Editing an antibody Fv against a YdhG-like protein

The target is a YdhG-like domain-containing protein from Alphaproteobacteria: MPAAFKDAAVQAVFDQYEADVRDKLLSLRDLIFDQAALIPSVGPLSESLKWGQPAYHPVANRIGTTVRLDAIPGSGGAVALYVPCSTTLISDILTRYPDVFDSQGKRALVFAPDTPIPESELRHGIAMALTYHRRNVL

The starting Fv, with heavy chain (HC) and light chain (LC) each numbered sequentially: VH: EVQLVESGGGLVQPGGSLRLSCAASGYTFGYYIIHWVRQAPGKGLEWVGYNTPSKNYANYNEKFKGRFTISSDKSKNTAYLQMNSLRAEDTAVYYCSRTELGGILQYWGQGTLVTVSS VL: DIQMTQSPSSLSASVGDRVTITCRASQAIDVAVAWYQQKPGKAPKLLIYSASNLYTGVPSRFSGSGSGTDFTLTISSLQPEDFATYYCQEDYDDPLTFGQGTKVEIK

Folding the sequences together gives this model.
Amino acid sequence: MPAAFKDAAVQAVFDQYEADVRDKLLSLRDLIFDQAALIPSVGPLSESLKWGQPAYHPVANRIGTTVRLDAIPGSGGAVALYVPCSTTLISDILTRYPDVFDSQGKRALVFAPDTPIPESELRHGIAMALTYHRRNVL
Amino acid sequence: EVQLVESGGGLVQPGGSLRLSCAASGYTFGYYIIHWVRQAPGKGLEWVGYNTPSKNYANYNEKFKGRFTISSDKSKNTAYLQMNSLRAEDTAVYYCSRTELGGILQYWGQGTLVTVSS
Amino acid sequence: DIQMTQSPSSLSASVGDRVTITCRASQAIDVAVAWYQQKPGKAPKLLIYSASNLYTGVPSRFSGSGSGTDFTLTISSLQPEDFATYYCQEDYDDPLTFGQGTKVEIK
């Protein structure tokens, strides 16, 4: 079951996407909530807007980092999963899964229109983001 | 190449209204977030809010919510700060700033002075 | 909201001195800190982002460090053009917060 929206502003942003873009972003959203549910240390997620983008992080401090979702303007329907550019996440994911993902610098995995999302590999990338600060726990 | 030019500042009476403009050039306006930051004379920087032009979305420092509205017009490559119910403490230089995404403020305009005085 | 506390509020130093300015966040913010320089009558200018990354065109005498709650801007050898006010800023959360600023005066 897809997670219900509890933040009306987030829902309104999803409602404004074109249908194909919205469907792909909703599937990414489902993967984020699925991975959080599978990892006990992540706990409940906060869902909000950061910079006008749907944003997700563990409610508890020092577990993971923020994942944001958005359409890429002017791309003909591409979407992105964003992480903070100060993390090593994009580099780490590309090193683990060579030739699986397209990226934009240090901050995004990019998904072209009409290209299947590599769901198994992406689930691991999402888990890495949601547990990012636990990788360095003393 | 990226240029931001604020305008519309001036002297206004308490309780009055003023609309500031931030004209942008040298980039695709709808791809980037525009922030507003102000600085009272002799004081530090204070974030006002932002607009995401591609989504017609804005968010604000809670201090200004209800009195200030941030918007944009993509056809004119311009962001706006509408200020209502102005008070003396709103006297400041108002800057617009662009970032790719998030809150790293890479490009700044020159600022426009707003003076709220009887 | 996150509060950013800068220290000191002002300092005087001589050309060639090593200058250190600190900023403390009210909660852990990873490395989500930027530093700005502002000269009188001018807009702020980005120096450092993500706590330690030097922005393009910024002289190498500027450096940043820290993670979590404690962050530092260092000028290794102060130059006359470094007279300015310096601000830290968090970009961890949607509402941005600036520190109150540190005025650096050159003797």
């Amino acid at each position: 079951m897809p997670a219900a929206f509890k933040d009306a502003a987030v829902q309104a942003v999803f409602d404004q996407y074109e249908a194909d873009v919205r469907d792909k972003l909703l599937s990414l959203r489902d993967l984020i909530f699925d991975q959080a549910a599978l990892i006990p240390s992540v706990g409940p997620l906060s869902e909000s807007l950061k910079w006008g983008q749907p944003a997700y992080h563990p409610v508890a401090n020092r577990i993971g980092t923020t994942v944001r979702l958005d359409a890429i303007p002017g791309s003909g329907g591409a979407v992105a999963l964003y992480v903070p550019c100060s993390t090593t996440l994009i580099s780490d994911i590309l090193t683990r899964y060579p030739d699986v993902f397209d990226s934009q610098g240090k901050r995004a995995l990019v998904f072209a229109p009409d290209t299947p999302i590599p769901e198994s590999e992406l689930r691991h990338g999402i888990a890495m983001a949601l547990t990012y600060h636990r990788r360095n726990v003393l | 190449e990226v240029q931001l030019v604020e305008s519309g500042g001036g002297l206004v009476q308490p309780g009055g209204s003023l609309r500031l403009s931030c004209a942008a050039s040298g980039y695709t306006f709808g791809y980037y977030i525009i922030h507003w930051v102000r600085q009272a004379p002799g004081k530090g920087l204070e974030w006002v809010g932002y607009n995401t032009p591609s989504k017609n979305y804005a968010n604000y420092n809670e201090k200004f919510k209800g009195r200030f509205t941030i918007s944009s017009d993509k056809s004119k490559n311009t962001a706006y700060l509408q200020m209502n119910s102005l008070r003396a403490e709103d006297t400041a230089v108002y800057y617009c700033s662009r970032t790719e995404l998030g809150g790293i403020l890479q490009y700044w305009g020159q600022g426009t002075l707003v003076t709220v005085s009887s | 909201d996150i509060q950013m506390t800068q220290s000191p509020s002002s300092l005087s130093a001589s050309v060639g001195d090593r200058v250190t300015i600190t900023c403390r966040a009210s909660q852990a913010i990873d490395v989500a800190v930027a530093w700005y320089q502002q000269k009188p009558g001018k807009a702020p200018k980005l120096l450092i982002y993500s706590a330690s990354n030097l922005y393009t065109g910024v002289p190498s005498r500027f450096s940043g460090s820290g993670s979590g709650t404690d962050f530092t801007l260092t000028i290794s050898s102060l130059q006359p053009e470094d007279f300015a006010t310096y601000y830290c800023q968090e970009d961890y959360d949607d509402p941005l917060t600036f520190g109150q600023g540190t005025k650096v005066e050159i003797k």

All structures and binding changes described here are computed predictions, not measurements.

Round 1 tries HC Tyr50Leu/Glu100Ser/Leu101Gly, which is expected to reduce affinity sharply. In the starting design, our first reference, HC Tyr50 in CDR-H2 lies against target Trp51 and hydrogen bonds to its backbone. In CDR-H3, HC Glu100 forms a salt bridge with target Arg107, and HC Leu101 covers target Gln53, Tyr82 and Arg107. The variant cannot be placed reliably, plausibly because it sheds a ring, a charge and a hydrophobic side chain at once. The reference stands.

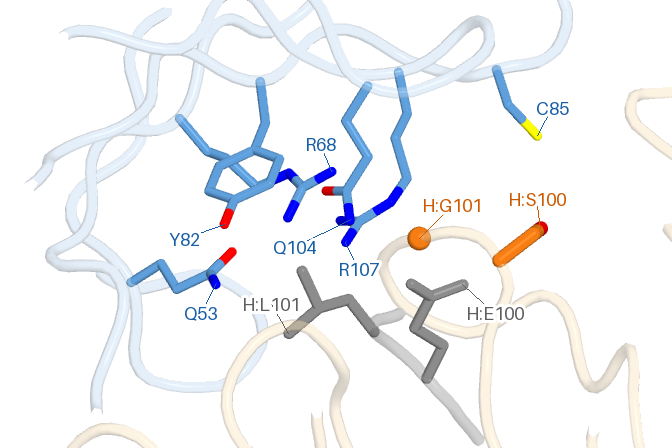
HC Leu101Gly/Glu100Ser, with old side chains in gray, new ones in orange, and target residues including Gln53, Tyr82 and Arg107 in blue. Only one of the repeated predictions is pictured each time, with dashes for its possible hydrogen bonds; the text counts only contacts that most of the models share.

Round 2 pairs HC Ile33Phe with LC Leu96Phe and is predicted to be strongly deleterious. Both original side chains, in CDR-H1 and CDR-L3, rest against target Trp51, a loop residue. No dependable binding geometry emerges, so we can only infer that two larger, rigid rings crowd the space around the indole. Neither edit is kept.

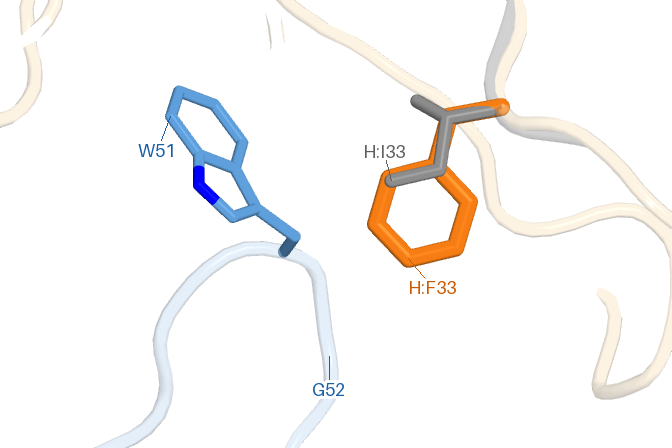
HC Ile33Phe, laid onto the reference pose, beside target Trp51 and Gly52.

In round 3, HC Thr52Val/Ser54Tyr/Leu101Pro is expected to enhance affinity. HC Ser54 has no stable partner, whereas tyrosine reaches from CDR-H2 to hydrogen bond with target Asp70 and lean on target Pro73. HC Lys55 also gains a hydrogen bond to the backbone of target Gly52. These gains seem to outweigh the costs: HC Val52 lacks the hydroxyl that bonds to the target Trp51 backbone, and HC Pro101 only grazes the target. No edit can be credited alone, and all three enter the reference.

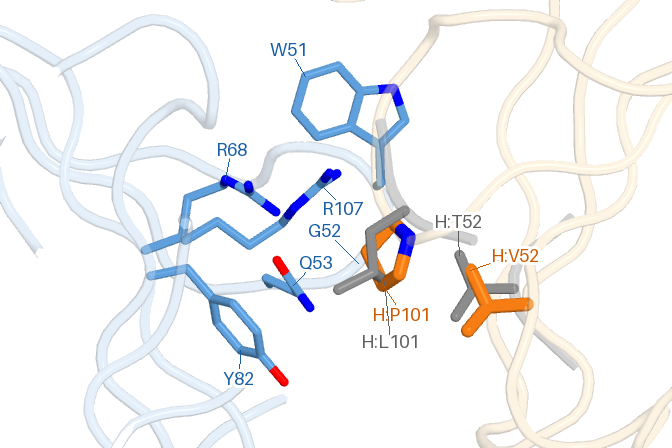
HC Leu101Pro/Thr52Val near target Trp51, Gln53, Arg68 and Arg107.

Round 4, HC Gly30Ser, is predicted to be neutral. This CDR-H1 glycine just brushes target Pro73, and serine finds no lasting contact, which suggests a peripheral position. Glycine stays.

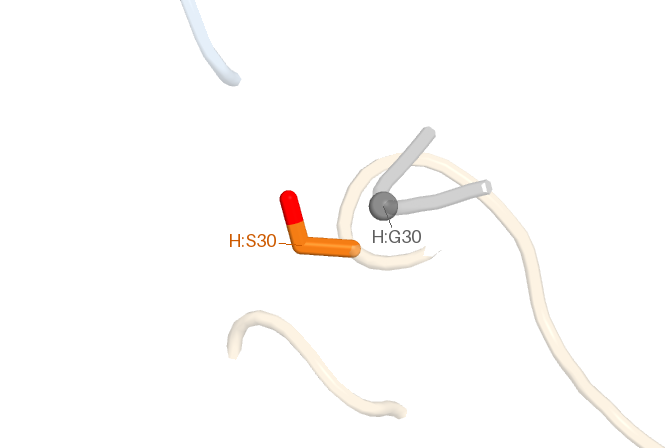
HC Gly30Ser, with no target residue near enough to draw.

Round 5 combines HC Ala58Ser with LC Val31Lys/Asn53Thr and is predicted to be beneficial. HC position 58 has no regular target contact before or after. LC position 31 in CDR-L1 skims target Ser86 either way, and LC position 53 in CDR-L2 loses its faint touch on that serine. The contacts do not explain the gain, but all three edits carry forward.

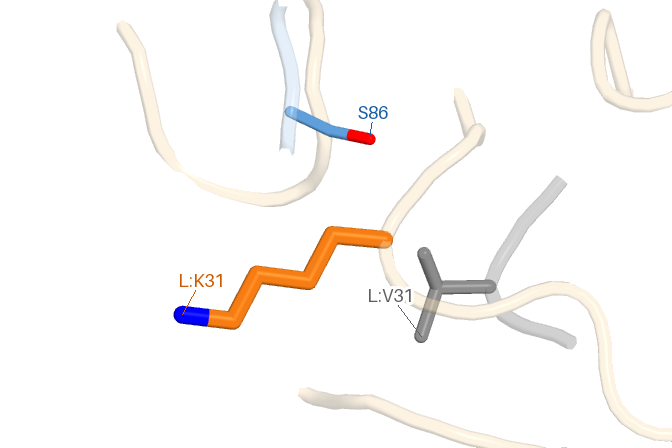
LC Val31Lys beside target Ser86.

Round 6 introduces HC Thr99Asp/Gly102Asp and LC Val33Leu/Asp91Asn, a set expected to enhance affinity. HC Gly102 hardly reaches target Trp51, while aspartate lies against it and forms salt bridges with target Arg68 and Arg107. A carboxylate suits these two strand arginines, although the gain is partly an exchange, since HC Glu100 loses its own bridge to target Arg107. HC Pro101 now contacts that arginine, LC Asn91 brushes target Trp51, and the other two edits make no steady contact. The new bridges are a plausible but untested cause, and all four edits are adopted.

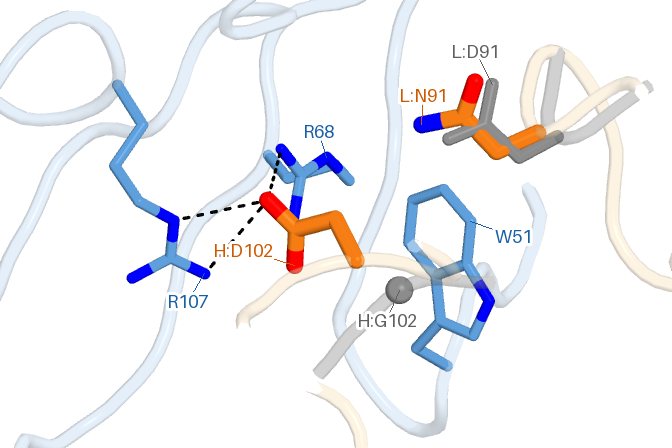
HC Gly102Asp and LC Asp91Asn with target Trp51, Arg68 and Arg107.

Round 7 makes the single edit HC Tyr54Arg, which is predicted to be beneficial. Arginine preserves the contact with target Pro73 and replaces the hydrogen bond to target Asp70 with a salt bridge. Its long aliphatic stem and positive tip appear well matched to a proline next to an acid. Elsewhere, HC Lys55 meets target Val13, and HC Pro101 shifts its packing from target Arg107 to Trp51 while its backbone hydrogen bonds to the arginine. This becomes the reference.

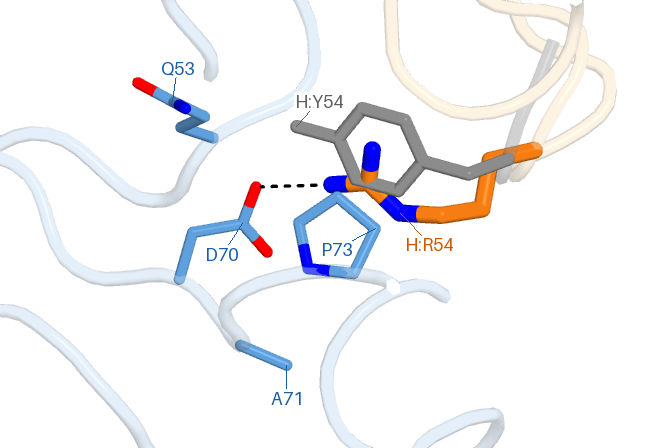
HC Tyr54Arg near target Asp70, Ala71 and Pro73.

In round 8, HC Arg54Ser with LC Lys31Tyr/Pro95Thr is expected to leave affinity about the same. HC Ser54 gives up target Asp70 and Pro73, but LC Tyr31 settles against target Ser86. LC Thr95 has no steady contact, yet LC Asp30 gains a salt bridge to target Arg62, and HC His35 and LC Asp93 close onto target Trp51 and Lys50, respectively. Gains may be masking a loss here. The reference is unchanged.

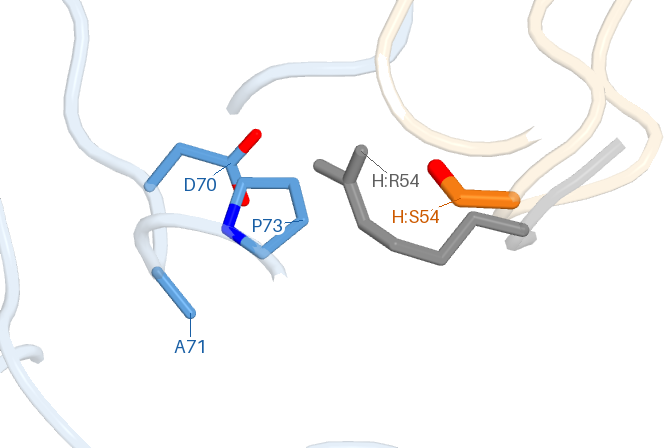
HC Arg54Ser near target Asp70, Ala71 and Pro73.

Round 9 tests LC Tyr92Gly, predicted to be neutral. This CDR-L3 residue hydrogen bonds to target Lys50 through its own backbone, and glycine does the same, so the ring appears dispensable. HC Lys55 loses touch with target Val13 at no evident cost. The edit is set aside.

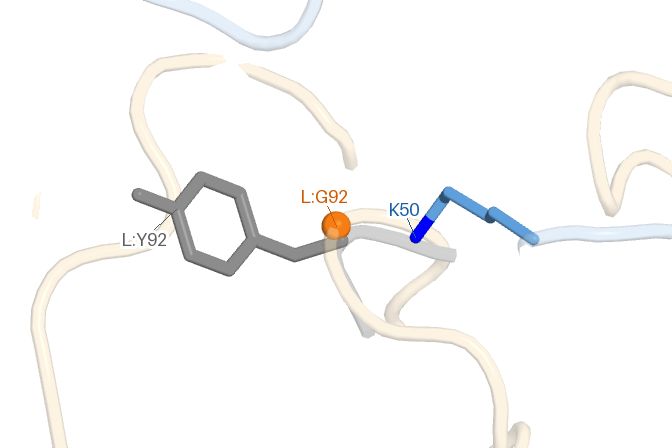
LC Tyr92Gly beside target Lys50.

Round 10 brings HC Tyr50Arg/Arg54Leu/Asp102Thr/Gly103Lys, which is expected to reduce affinity greatly. The edits remove the ring and hydroxyl that engage target Trp51, along with the charges that pair with target Asp70, Arg68 and Arg107. They also add positive charges near an already basic surface. Any of these could matter, but the complex is too uncertain for new contacts to be read. The set is dropped.

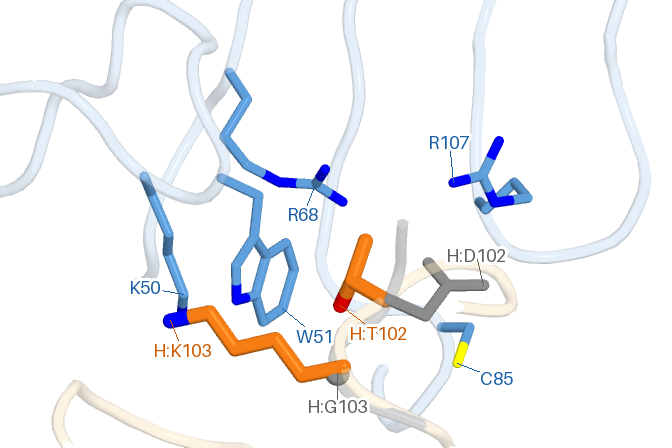
HC Asp102Thr/Gly103Lys, laid onto the reference pose, near target Lys50, Trp51, Arg68 and Arg107.

With LC Tyr92Asn in round 11, affinity is expected to hold steady. As with glycine, the backbone hydrogen bond to target Lys50 survives, and the contact between HC Lys55 and target Val13 lapses. The polar side chain adds nothing visible, and the reference keeps tyrosine.

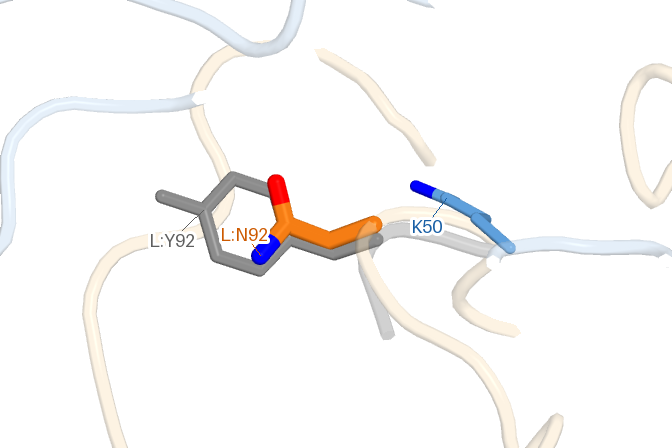
LC Tyr92Asn beside target Lys50.

Round 12, LC Tyr92Ile/Pro95Thr, is predicted to be beneficial. Neither new residue makes a stable target contact, and the backbone bond from LC position 92 to target Lys50 disappears. Instead, HC His35 and HC Tyr57 gather around target Trp51, and LC Asp93 presses against target Lys50. HC Asp102 loses its bridge to target Arg68, and HC Lys55 leaves target Val13. Reshaping CDR-L3 may seat the neighbors better. Two of the gained contacts also accompany LC Pro95Thr in round 8, but neither round isolates that edit. Both edits join the reference.

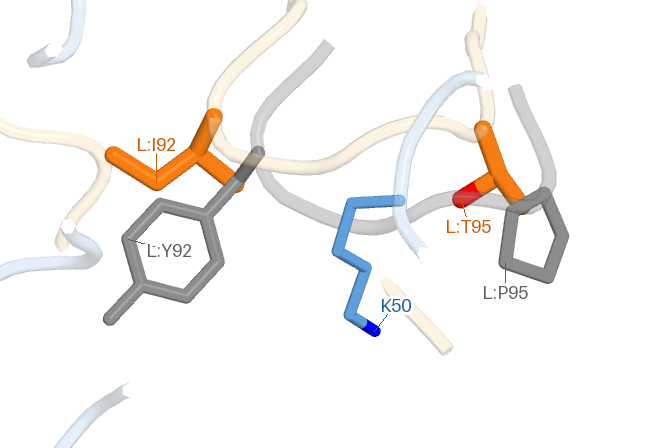
LC Tyr92Ile/Pro95Thr with target Lys50.

In round 13, HC Arg54Asn/Asp102Ile is expected to reduce affinity. HC Asn54 loses the bridge to target Asp70 and scarcely reaches target Pro73. HC Ile102 lies against target Trp51, abandoning the aspartate's contact with target Cys85 and its bridge to target Arg107. The backbone bond from HC Pro101 to that arginine goes too. New hydrophobic contact apparently fails to repay these polar losses, and the reference stands.

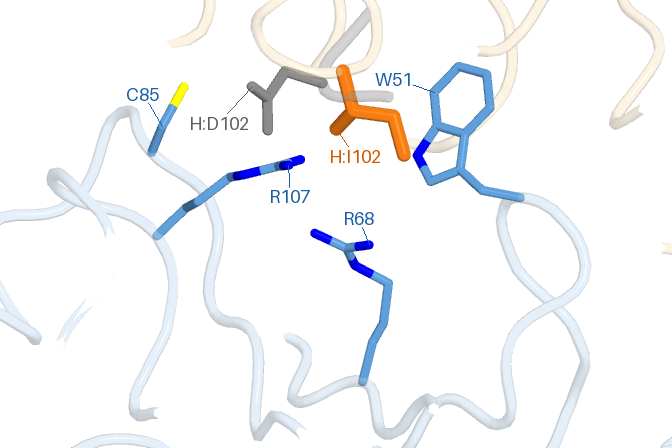
HC Asp102Ile among target Trp51, Arg68, Cys85 and Arg107.

Round 14 tries HC Pro101Phe/Asp102Arg, predicted to be severely deleterious. HC Phe101 rests on target Arg107 but lacks the proline's backbone bond to it and its contact with target Trp51. HC Arg102 meets target Trp51 and hydrogen bonds to target Gln53, yet it forfeits the salt bridge and puts a positive charge close to target Arg68. Repulsion probably contributes to the drop. Both edits are discarded.

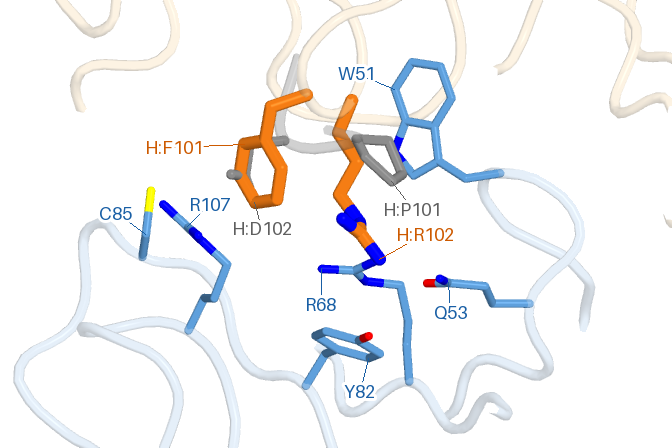
HC Asp102Arg/Pro101Phe with target Trp51, Gln53, Arg68 and Arg107.

Round 15 joins HC Tyr57Phe/Asp102Ser to LC Asp30Leu and is expected to reduce affinity. HC Phe57 keeps the tyrosine's contacts with target Leu49, Trp51 and Gly52, so the likelier costs lie elsewhere. HC Ser102 lets go of target Cys85 and Arg107, though HC Glu100 recovers its bridge to the arginine. LC Leu30 lies against target Tyr132 and His133 but cannot reproduce the aspartate's salt bridge to target Arg62 or its hydrogen bond to the histidine. None of the edits is retained.

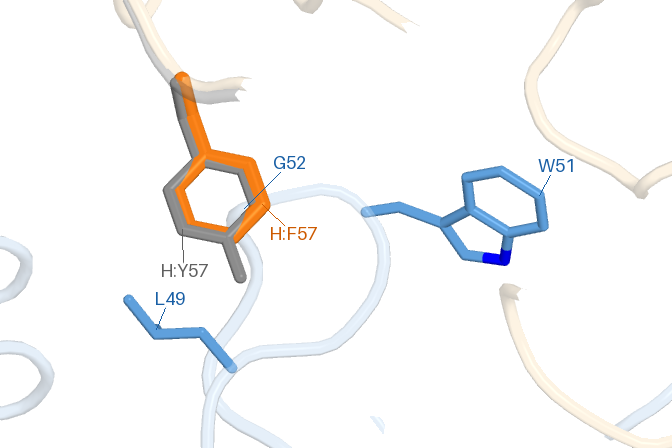
HC Tyr57Phe beside target Leu49, Trp51 and Gly52.

In round 16, HC Pro101Tyr/Asp102Tyr is predicted to be neutral. HC Tyr101 trades the backbone bond to target Arg107 for packing against it. HC Tyr102 loses the salt bridge but spreads across target Trp51, Gln53, Arg68, Tyr82 and Arg107, hydrogen bonding to the glutamine, while HC Glu100 again pairs with target Arg107. Broad aromatic contact and a substitute bridge can apparently stand in for the aspartate. The reference does not change.

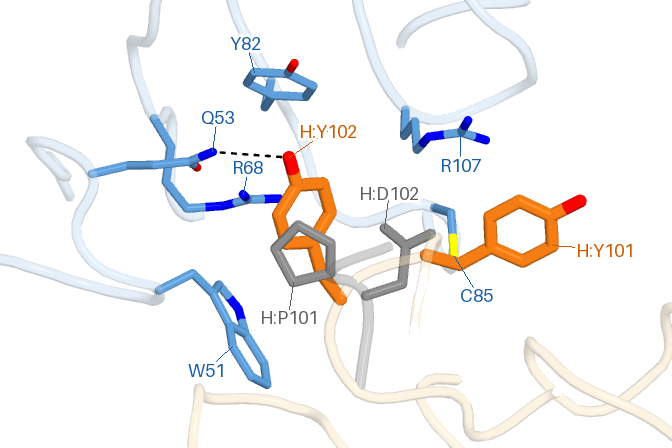
HC Asp102Tyr/Pro101Tyr with target Trp51, Gln53, Arg68, Tyr82 and Arg107.

The best design is the reference from round 12, with a confidently modelled interface and a predicted affinity far above that of the start: VH: EVQLVESGGGLVQPGGSLRLSCAASGYTFGYYIIHWVRQAPGKGLEWVGYNVPRKNYSNYNEKFKGRFTISSDKSKNTAYLQMNSLRAEDTAVYYCSRDEPDGILQYWGQGTLVTVSS VL: DIQMTQSPSSLSASVGDRVTITCRASQAIDKALAWYQQKPGKAPKLLIYSASTLYTGVPSRFSGSGSGTDFTLTISSLQPEDFATYYCQENIDDTLTFGQGTKVEIK

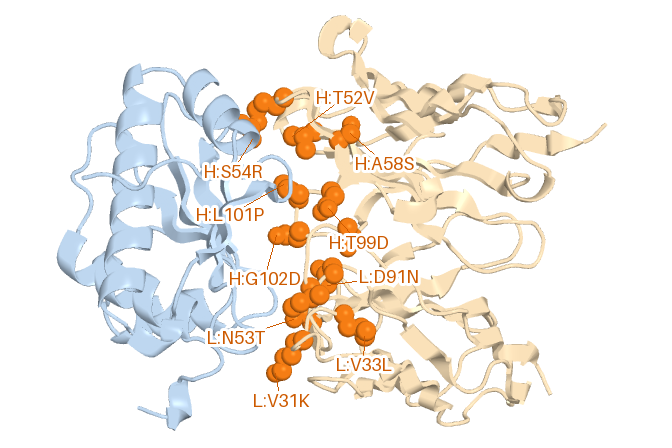
The whole final complex, with the target pale blue, the binder pale orange, and side chains that differ from the start as orange spheres.

The predictions favor a binder that surrounds target Trp51 with aliphatic and aromatic side chains, here HC Ile33, His35, Tyr50, Tyr57 and Pro101, while HC Tyr50 and LC Asp94 hydrogen bond to its backbone. Around this center they favor complementary charges: HC Arg54 and Lys55 facing target Asp70, HC Asp102 facing target Arg107, LC Asp93 facing target Lys50, and LC Asp30 facing target Arg62. Only the benefit of HC Arg54 is isolated by a single edit, and even its loss can be offset. HC position 102 does well with an acid, or with tyrosine when HC position 101 is also tyrosine. HC position 30 and LC position 92 tolerate the changes tried.

The predictions disfavor combinations that enlarge both HC Ile33 and LC Leu96 to phenylalanine, replace HC Tyr50, bring positive charge close to target Arg68, or remove several salt bridges at once.